The binder covers a largely hydrophobic surface of Segregation and condensation protein B from Carnobacteriaceae, formed by several helices and a long loop and edged with charged residues. The starting design is a 63-residue minibinder with three helices.

Target: MSILGEIESLLFVSGDEGLLLADLVALTRQELSLVEEAIQELQQKYSDDEHSGLALVSFAGRYQLVTKGKYAESIRQYAISPFATKLSQAALETLAIIAYKQPLTRAQIDTIRGVQSSGTLQKLQLRDLIESKGRENSPGKPILYGTTDYFMNYFGITDMNQLPDISNLMENNQEDIQDLFNQRYAQLSESEE

Starting binder: MSREEREREREEARELFREESRELERNPDSPRAQLFFYYAAAYALSVGVSKEELMEILEEAEQ

Predicted structure:
């Protein structure tokens, strides 16, 4: 069993959330130093291979696979194409938070969602639905995110006031909203009989 | 805000949720329909409409 192949597979299936170093150690049952060495080797492998579209990155102690920046235009073409007409629940949740509470830092978004949002934010940026609105005047000067002009067009609205004020309940109601979504789609599948 | 105004707000939230639920049925793959259903649900919960009431609304719409 290749430790590189195992780590690569785990990072692939973990998707947008990625995995902590401790998670990779626990899942592979390998020593910390071997996992660290394998991560760096895998990262170098992607960096050295011009034909690979992937890179291994780290943020806040999490490792994840992402697409290389030089393919951003190709990914954007997919993201605005008929092939990508449906947003995931995570993307809808994140976008709703930003649309409503903008401008927000990633840390503020993560706090509201209760999970890391880096991969979801990358996807929303690639689809041109959100953008940097500058930086917060606080230690670290973190990026502030907000919606784009394309966001309005994509959702067919002309004015942000067409969206109800939900700023004070998003954190506490996410599971309930997901249950309502799931029930609605289950009903729609049954009605197709 | 008076009790009467809060109850009117809840009734408006229920009606919005019904409307966006119907729109989602007509256009289940529409990003707009998905987002507005999300907002309608979140808004209703925020003004005090219970999850159970919203589930009942979905069951009524199925009929």
């Amino acid at each position: 069993m290749s430790i590189l192949g195992e780590i690569e597979s785990l990072l692939f299936v973990s998707g947008d959330e990625g995995l902590l170093l401790a998670d990779l150690v626990a899942l592979t049952r390998q020593e910390l130093s071997l996992v660290e060495e394998a991560i760096q080797e895998l990262q170098q492998k992607y960096s050295d291979d011009e034909h690979s579209g992937l890179a291994l990155v780290s943020f806040a102690g999490r490792y994840q696979l992402v697409t290389k920046g030089k393919y951003a235009e190709s990914i954007r073409q997919y993201a605005i194409s008929p092939f990508a007409t449906k947003l995931s629940q995570a993307a809808l949740e994140t976008l709703a938070i930003i649309a409503y509470k903008q401008p927000l830092t990633r840390a503020q978004i993560d706090t509201i969602r209760g999970v890391q949002s880096s991969g979801t934010l990358q996807k929303l940026q690639l689809r041109d639905l959100i953008e940097s609105k500058g930086r917060e005047n606080s230690p670290g000067k973190p990026i502030l995110y907000g919606t784009t002009d394309y966001f309005m067009n994509y959702f067919g609205i002309t004015d942000m006031n067409q969206l109800p004020d939900i700023s004070n309940l998003m954190e506490n109601n996410q599971e309930d909203i997901q249950d309502l979504f799931n029930q609605r789609y289950a009903q729609l599948s049954e009605s197709e009989e | 805000m008076s009790r009467e105004e809060r109850e009117r707000e809840r009734e408006e939230a229920r009606e919005l949720f019904r409307e966006e639920s119907r729109e989602l049925e007509r256009n289940p793959d529409s990003p707009r329909a998905q987002l507005f259903f999300y907002y309608a649900a979140a808004y209703a919960l925020s003004v005090g409409v219970s999850k159970e009431e919203l589930m009942e609304i979905l069951e009524e719409a199925e009929q």

All structures and outcomes here are computed predictions, not laboratory measurements. Each step makes replacements in the baseline, the best design so far, and "position" always refers to the binder.

What happens with M to P at position 1, E to N at position 59 and E to N at position 62? The methionine has no stable target contact, binder E59 grazes target Q183 and Q187, and binder E62 hydrogen-bonds to Q187 near the target's E190.

Result: Predicted affinity rises, and this becomes the baseline. Binder N59 now hydrogen-bonds to Q187 while N62 rests against it. The new bond or reduced repulsion from E190 may explain the gain.

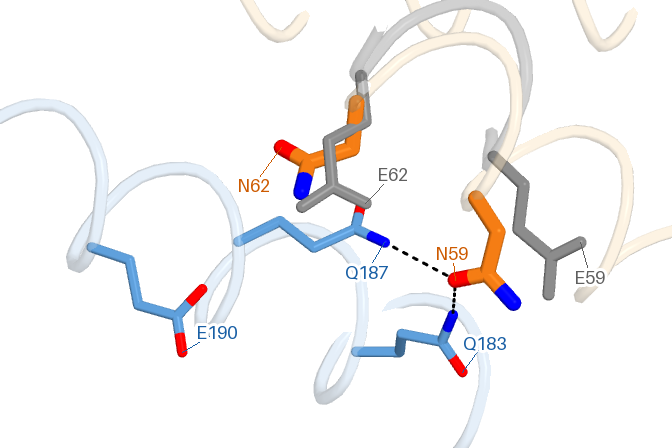
E to N at positions 59 and 62 beside target Q183, Q187 and E190, with old side chains gray, new ones orange and target residues blue. Dashes in these pictures mark polar contacts in a single prediction; the discussion ignores those that don't recur across predictions.

How about P to Y at position 31 and N to S at position 59? The proline, in helix 2, lies against target Y154 and F155; the asparagine bonds to target Q187.

Result: The pair scores below the baseline. Tyrosine finds no lasting contact, and serine seems too short to keep the bond.

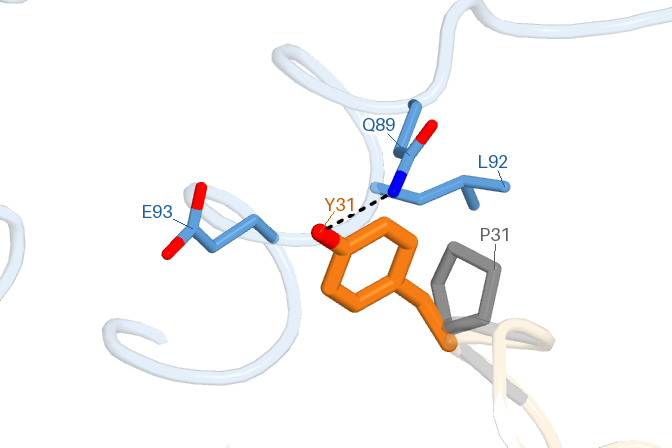
P to Y at position 31 near target Q89, L92 and E93, with the old binder overlaid on the new pose.

What does L to F at position 24 do alone? This helix 1 leucine sits against target Y185.

Result: It is expected to hurt greatly, and the binder can no longer be placed reliably. The ring may be too bulky here.

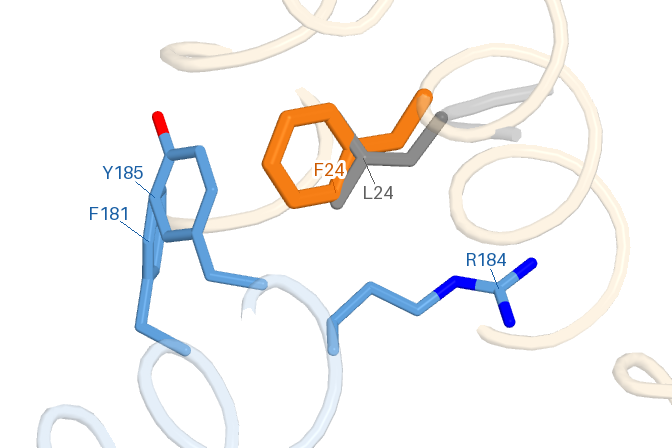
L to F at position 24, with target F181, R184 and Y185.

What follows from S to D at position 21, R to W at position 22 and Y to M at position 39? The serine hydrogen-bonds to target R184, which the arginine only brushes. The tyrosine contacts target loop residues P164, I166 and L169.

Result: Predicted affinity is about unchanged, so the baseline stays. Binder D21 gains a salt bridge to R184 as binder E25 loses its own, perhaps an even trade. Methionine still lies along the loop.

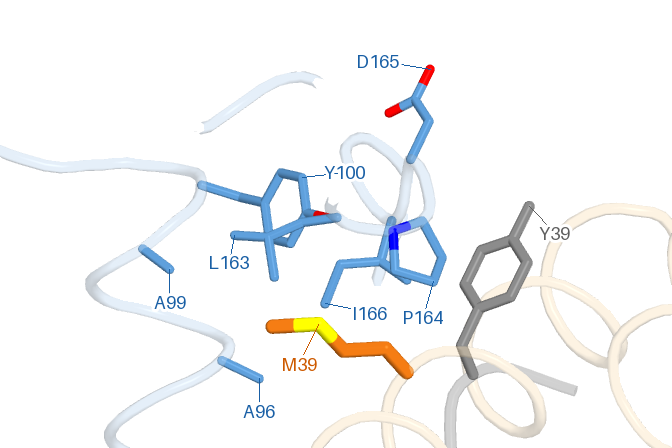
Y to M at position 39, with target A96, L163, P164 and I166.

What about P to T at position 28, Q to Y at position 34 and N to L at position 62? The proline's backbone and the glutamine hydrogen-bond to target Y185; the asparagine touches target Q187.

Result: This design scores far below the baseline, with no dependable bound structure. Disturbed bonding around Y185 is one possible cause.

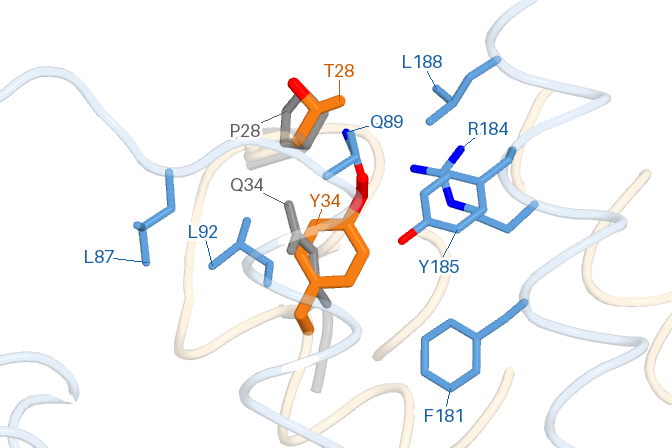
P to T at position 28 and Q to Y at position 34, with target F181 and Y185.

How does helix 3 take M to K at position 55, A to V at position 61 and N to H at position 62? The methionine covers target D179, L180 and Q183, the alanine grazes target R184, and the asparagine meets target Q187.

Result: The design scores about level with the baseline and is not kept. Lysine retains only Q183, while valine and histidine touch what their predecessors did.

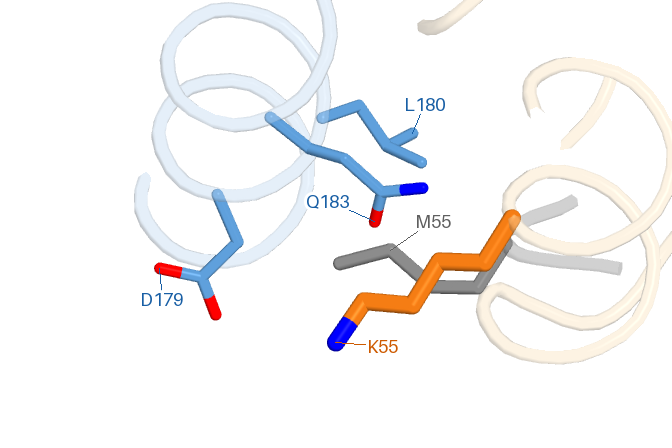
M to K at position 55, with target D179, L180 and Q183.

What comes of L to E at position 24 and R to H at position 32? The leucine leans on target Y185, and the arginine hydrogen-bonds to the backbone of target G156.

Result: Predicted affinity falls, and the binder's placement is uncertain. A charge may suit the leucine's site poorly, or histidine may fall short of G156.

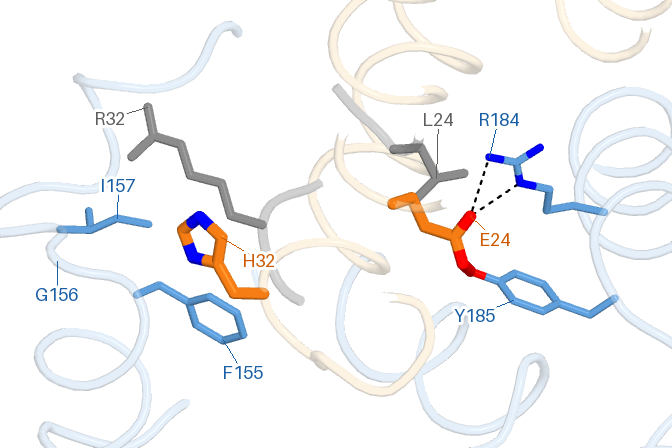
L to E at position 24 and R to H at position 32, with target G156 and Y185.

How do F to L at position 17, E to M at position 25 and L to V at position 35 fare? On the target, the phenylalanine skims L180, the glutamate forms a salt bridge with R184, and the leucine contacts L92, F155 and P164.

Result: This is expected to be a much weaker binder. No trustworthy complex emerges, so blaming the lost charge or smaller side chains is conjecture.

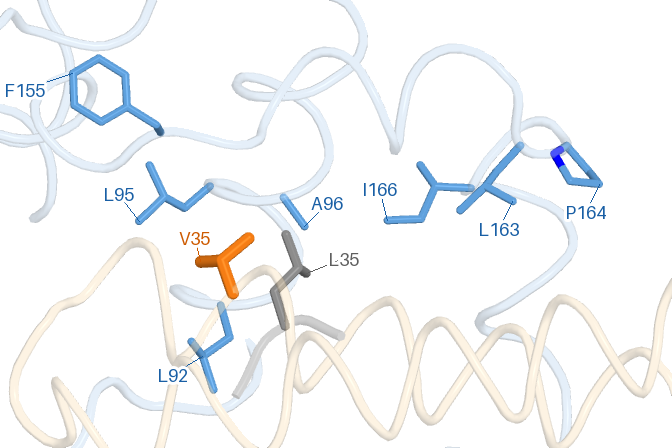
L to V at position 35, with target L92, F155 and P164.

What does Y to W at position 38 do? This helix 2 tyrosine hydrogen-bonds to target E93 and touches the target's Q89, I166, M170, I177 and F181.

Result: The replacement is expected to help and joins the baseline. Tryptophan gives up the hydrogen bond but reaches target A96, I97 and L169 while keeping I177 and F181. Its larger ring probably fills this mostly nonpolar pocket better.

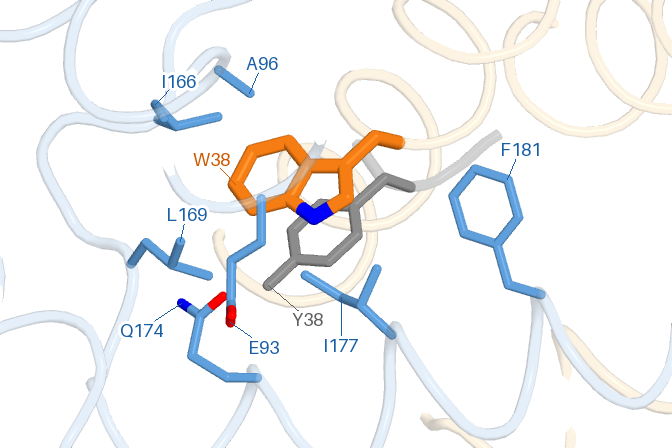
Y to W at position 38, with target E93, A96, L169, I177 and F181.

What about Y to A at position 39 with A to V at position 61? The tyrosine bonds to the backbone of target A96 and contacts target Y100, L163, P164 and I166; the alanine brushes target R184.

Result: Predicted affinity is much higher, and both replacements are carried forward. Binder A39 touches only P164, but binder L35 and F36 now reach L163, and binder W38 reaches Y100. Valine still hardly meets the target, so the likelier cause, though not isolated, is that less bulk lets helix 2 settle closer.

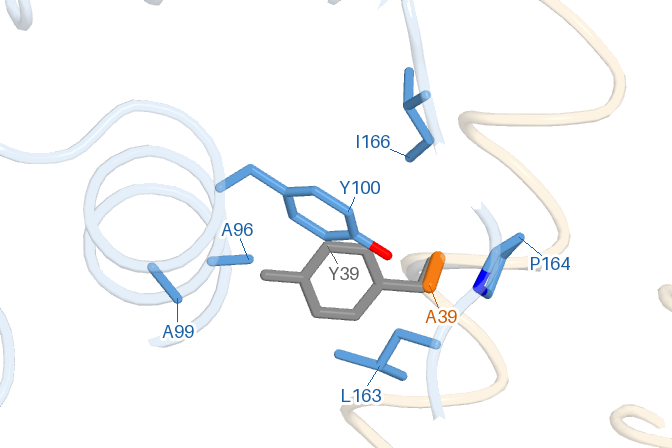
Y to A at position 39, with target A96, Y100, L163 and P164.

What happens with D to S at position 29, R to A at position 32 and L to E at position 54? The aspartate pairs with target K86, the arginine bonds to target G156, and the leucine rests on target L180.

Result: Predicted affinity falls sharply. The salt bridge and backbone bond vanish, and glutamate puts a charge against nonpolar L180. New contacts with target Y154 apparently cannot compensate.

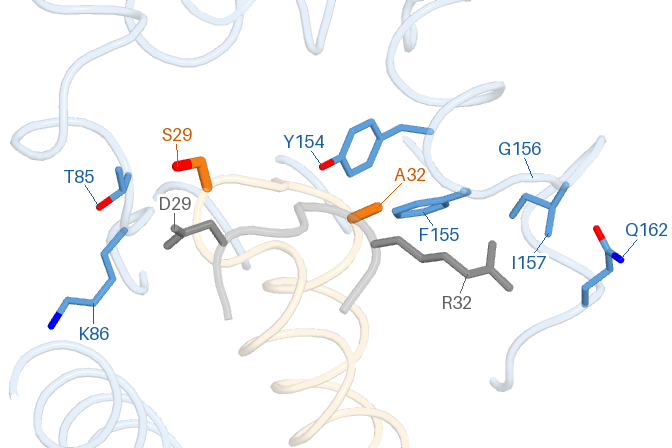
D to S at position 29 and R to A at position 32, with target K86, Y154 and G156.

How about P to L at position 31, Q to I at position 34 and W to F at position 38? The proline touches target Y154 and F155, the glutamine bonds to target Y185, and the tryptophan fills its pocket.

Result: The step scores far below the baseline. Leucine and isoleucine find nonpolar partners, but the Y185 bond goes, and phenylalanine misses target E93, A96, I97 and Y100. Those losses probably dominate.

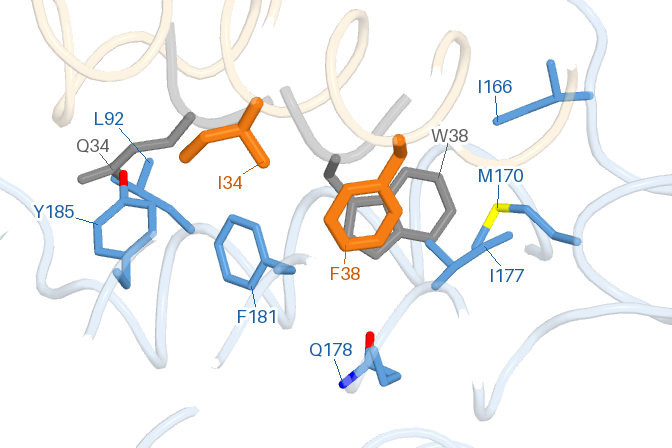
Q to I at position 34 and W to F at position 38, with target L92, I177, F181 and Y185.

What follows from L to R at position 16, P to W at position 31 and N to H at position 59? On the target, the leucine meets P164, the proline Y154 and F155, and the asparagine Q187.

Result: Predicted affinity is much lower. Tryptophan spreads onto target L87, L95, L129 and F151, yet arginine and histidine make only glancing contact. Hydrogen bonds to target G156, Y185 and Q187 disappear, suggesting that the binder shifts.

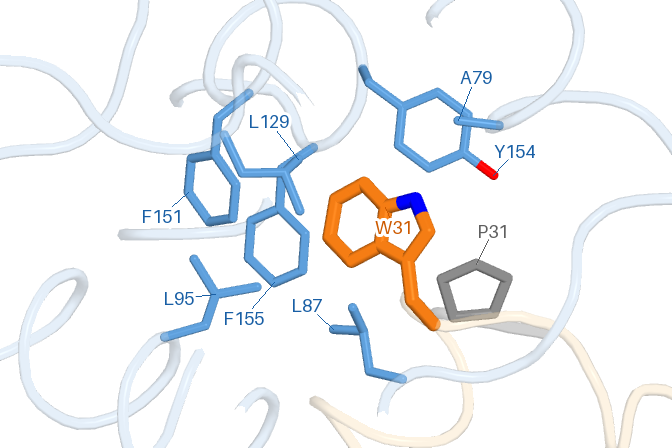
P to W at position 31, with target L87, L95, L129, F151 and Y154.

What comes of L to V at position 24, Q to Y at position 34 and N to Y at position 62? The leucine contacts target R184 and Y185, the glutamine bonds to Y185, and the asparagine touches target Q187.

Result: Together they are expected to hurt badly, leaving the binding geometry in doubt. The fit around Y185 may again be disrupted.

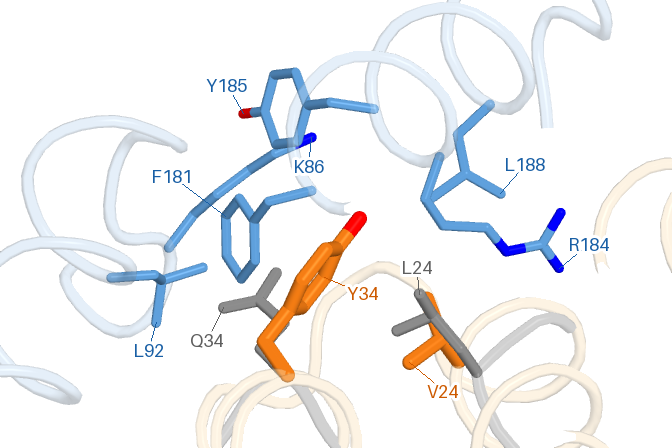
L to V at position 24 and Q to Y at position 34, with target R184 and Y185.

How do W to Y at position 38 and M to F at position 55 fare? The tryptophan spans the pocket between target Y100 and F181; the methionine covers target D179, L180 and Q183.

Result: A far weaker binder is expected. Phenylalanine keeps the methionine's partners, whereas tyrosine loses target I97, Y100 and L169, making position 38 the likelier cause.

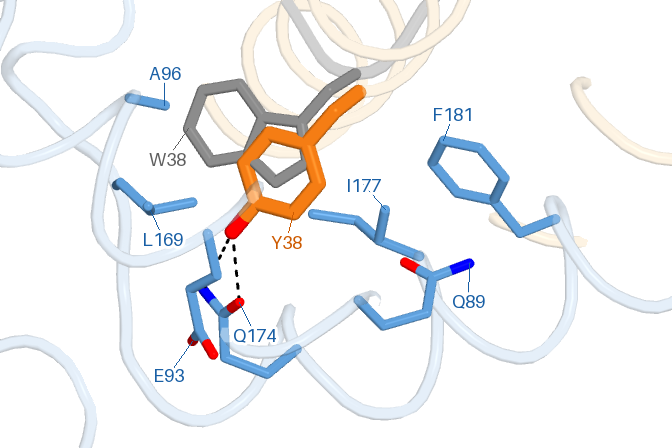
W to Y at position 38, with target E93, A96, L169, I177 and F181.

What about L to F at position 24, P to T at position 31 and S to L at position 46? On the target, the leucine meets R184 and Y185, the proline meets Y154 and F155, and the serine skims I166 and N168.

Result: Predicted affinity falls steeply, and the complex is too uncertain for contacts to explain why. The position 24 replacement scores poorly alone and may suffice here.

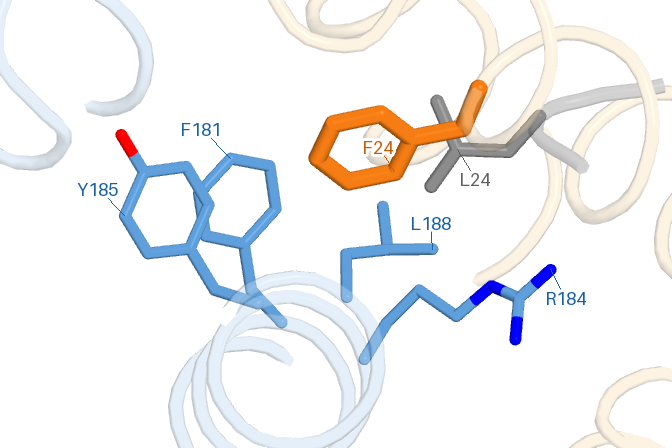
L to F at position 24, with target F181, R184, Y185 and L188.

The best design comes from step 10 and scores far above the start. It carries binder P1, W38, A39, N59, V61 and N62, and its interface is predicted with confidence.

Final binder: PSREEREREREEARELFREESRELERNPDSPRAQLFFWAAAAYALSVGVSKEELMEILNEVNQ

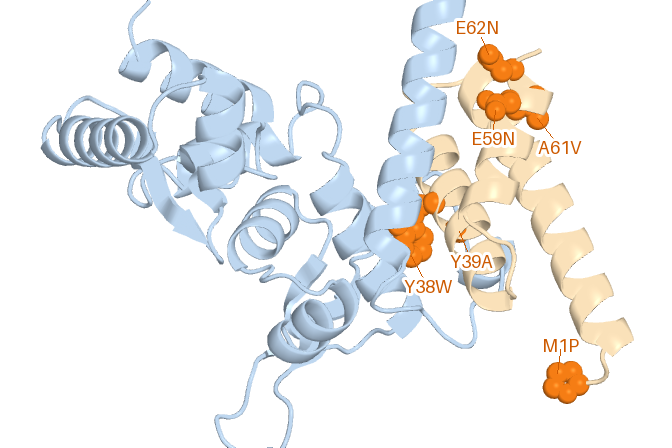
The whole final complex, with the target pale blue, the binder pale orange and side chains that differ from the start as orange spheres.

The predictions favor a hydrophobic helix 2 at the center of the interface. Tryptophan at position 38 fills the pocket lined by target A96, I97, Y100, I177 and F181, apparently best with a small neighbor at position 39. Binder L35, F36 and F37 extend this surface, and binder L54, M55 and L58 cover target L180.

Around that core, they favor leucine at position 24, proline at position 31, and matched polar partners: binder E25 with target R184, D29 with target K86, R32 with target G156, Q34 with target Y185, and N59 with target Q187. Apart from positions 24 and 38, the evidence comes from combined replacements and is less certain. The predictions argue against a smaller ring at position 38 or phenylalanine at position 24 and, more tentatively, against bulk at positions 31 and 34 or acidic side chains facing target L180 and E190.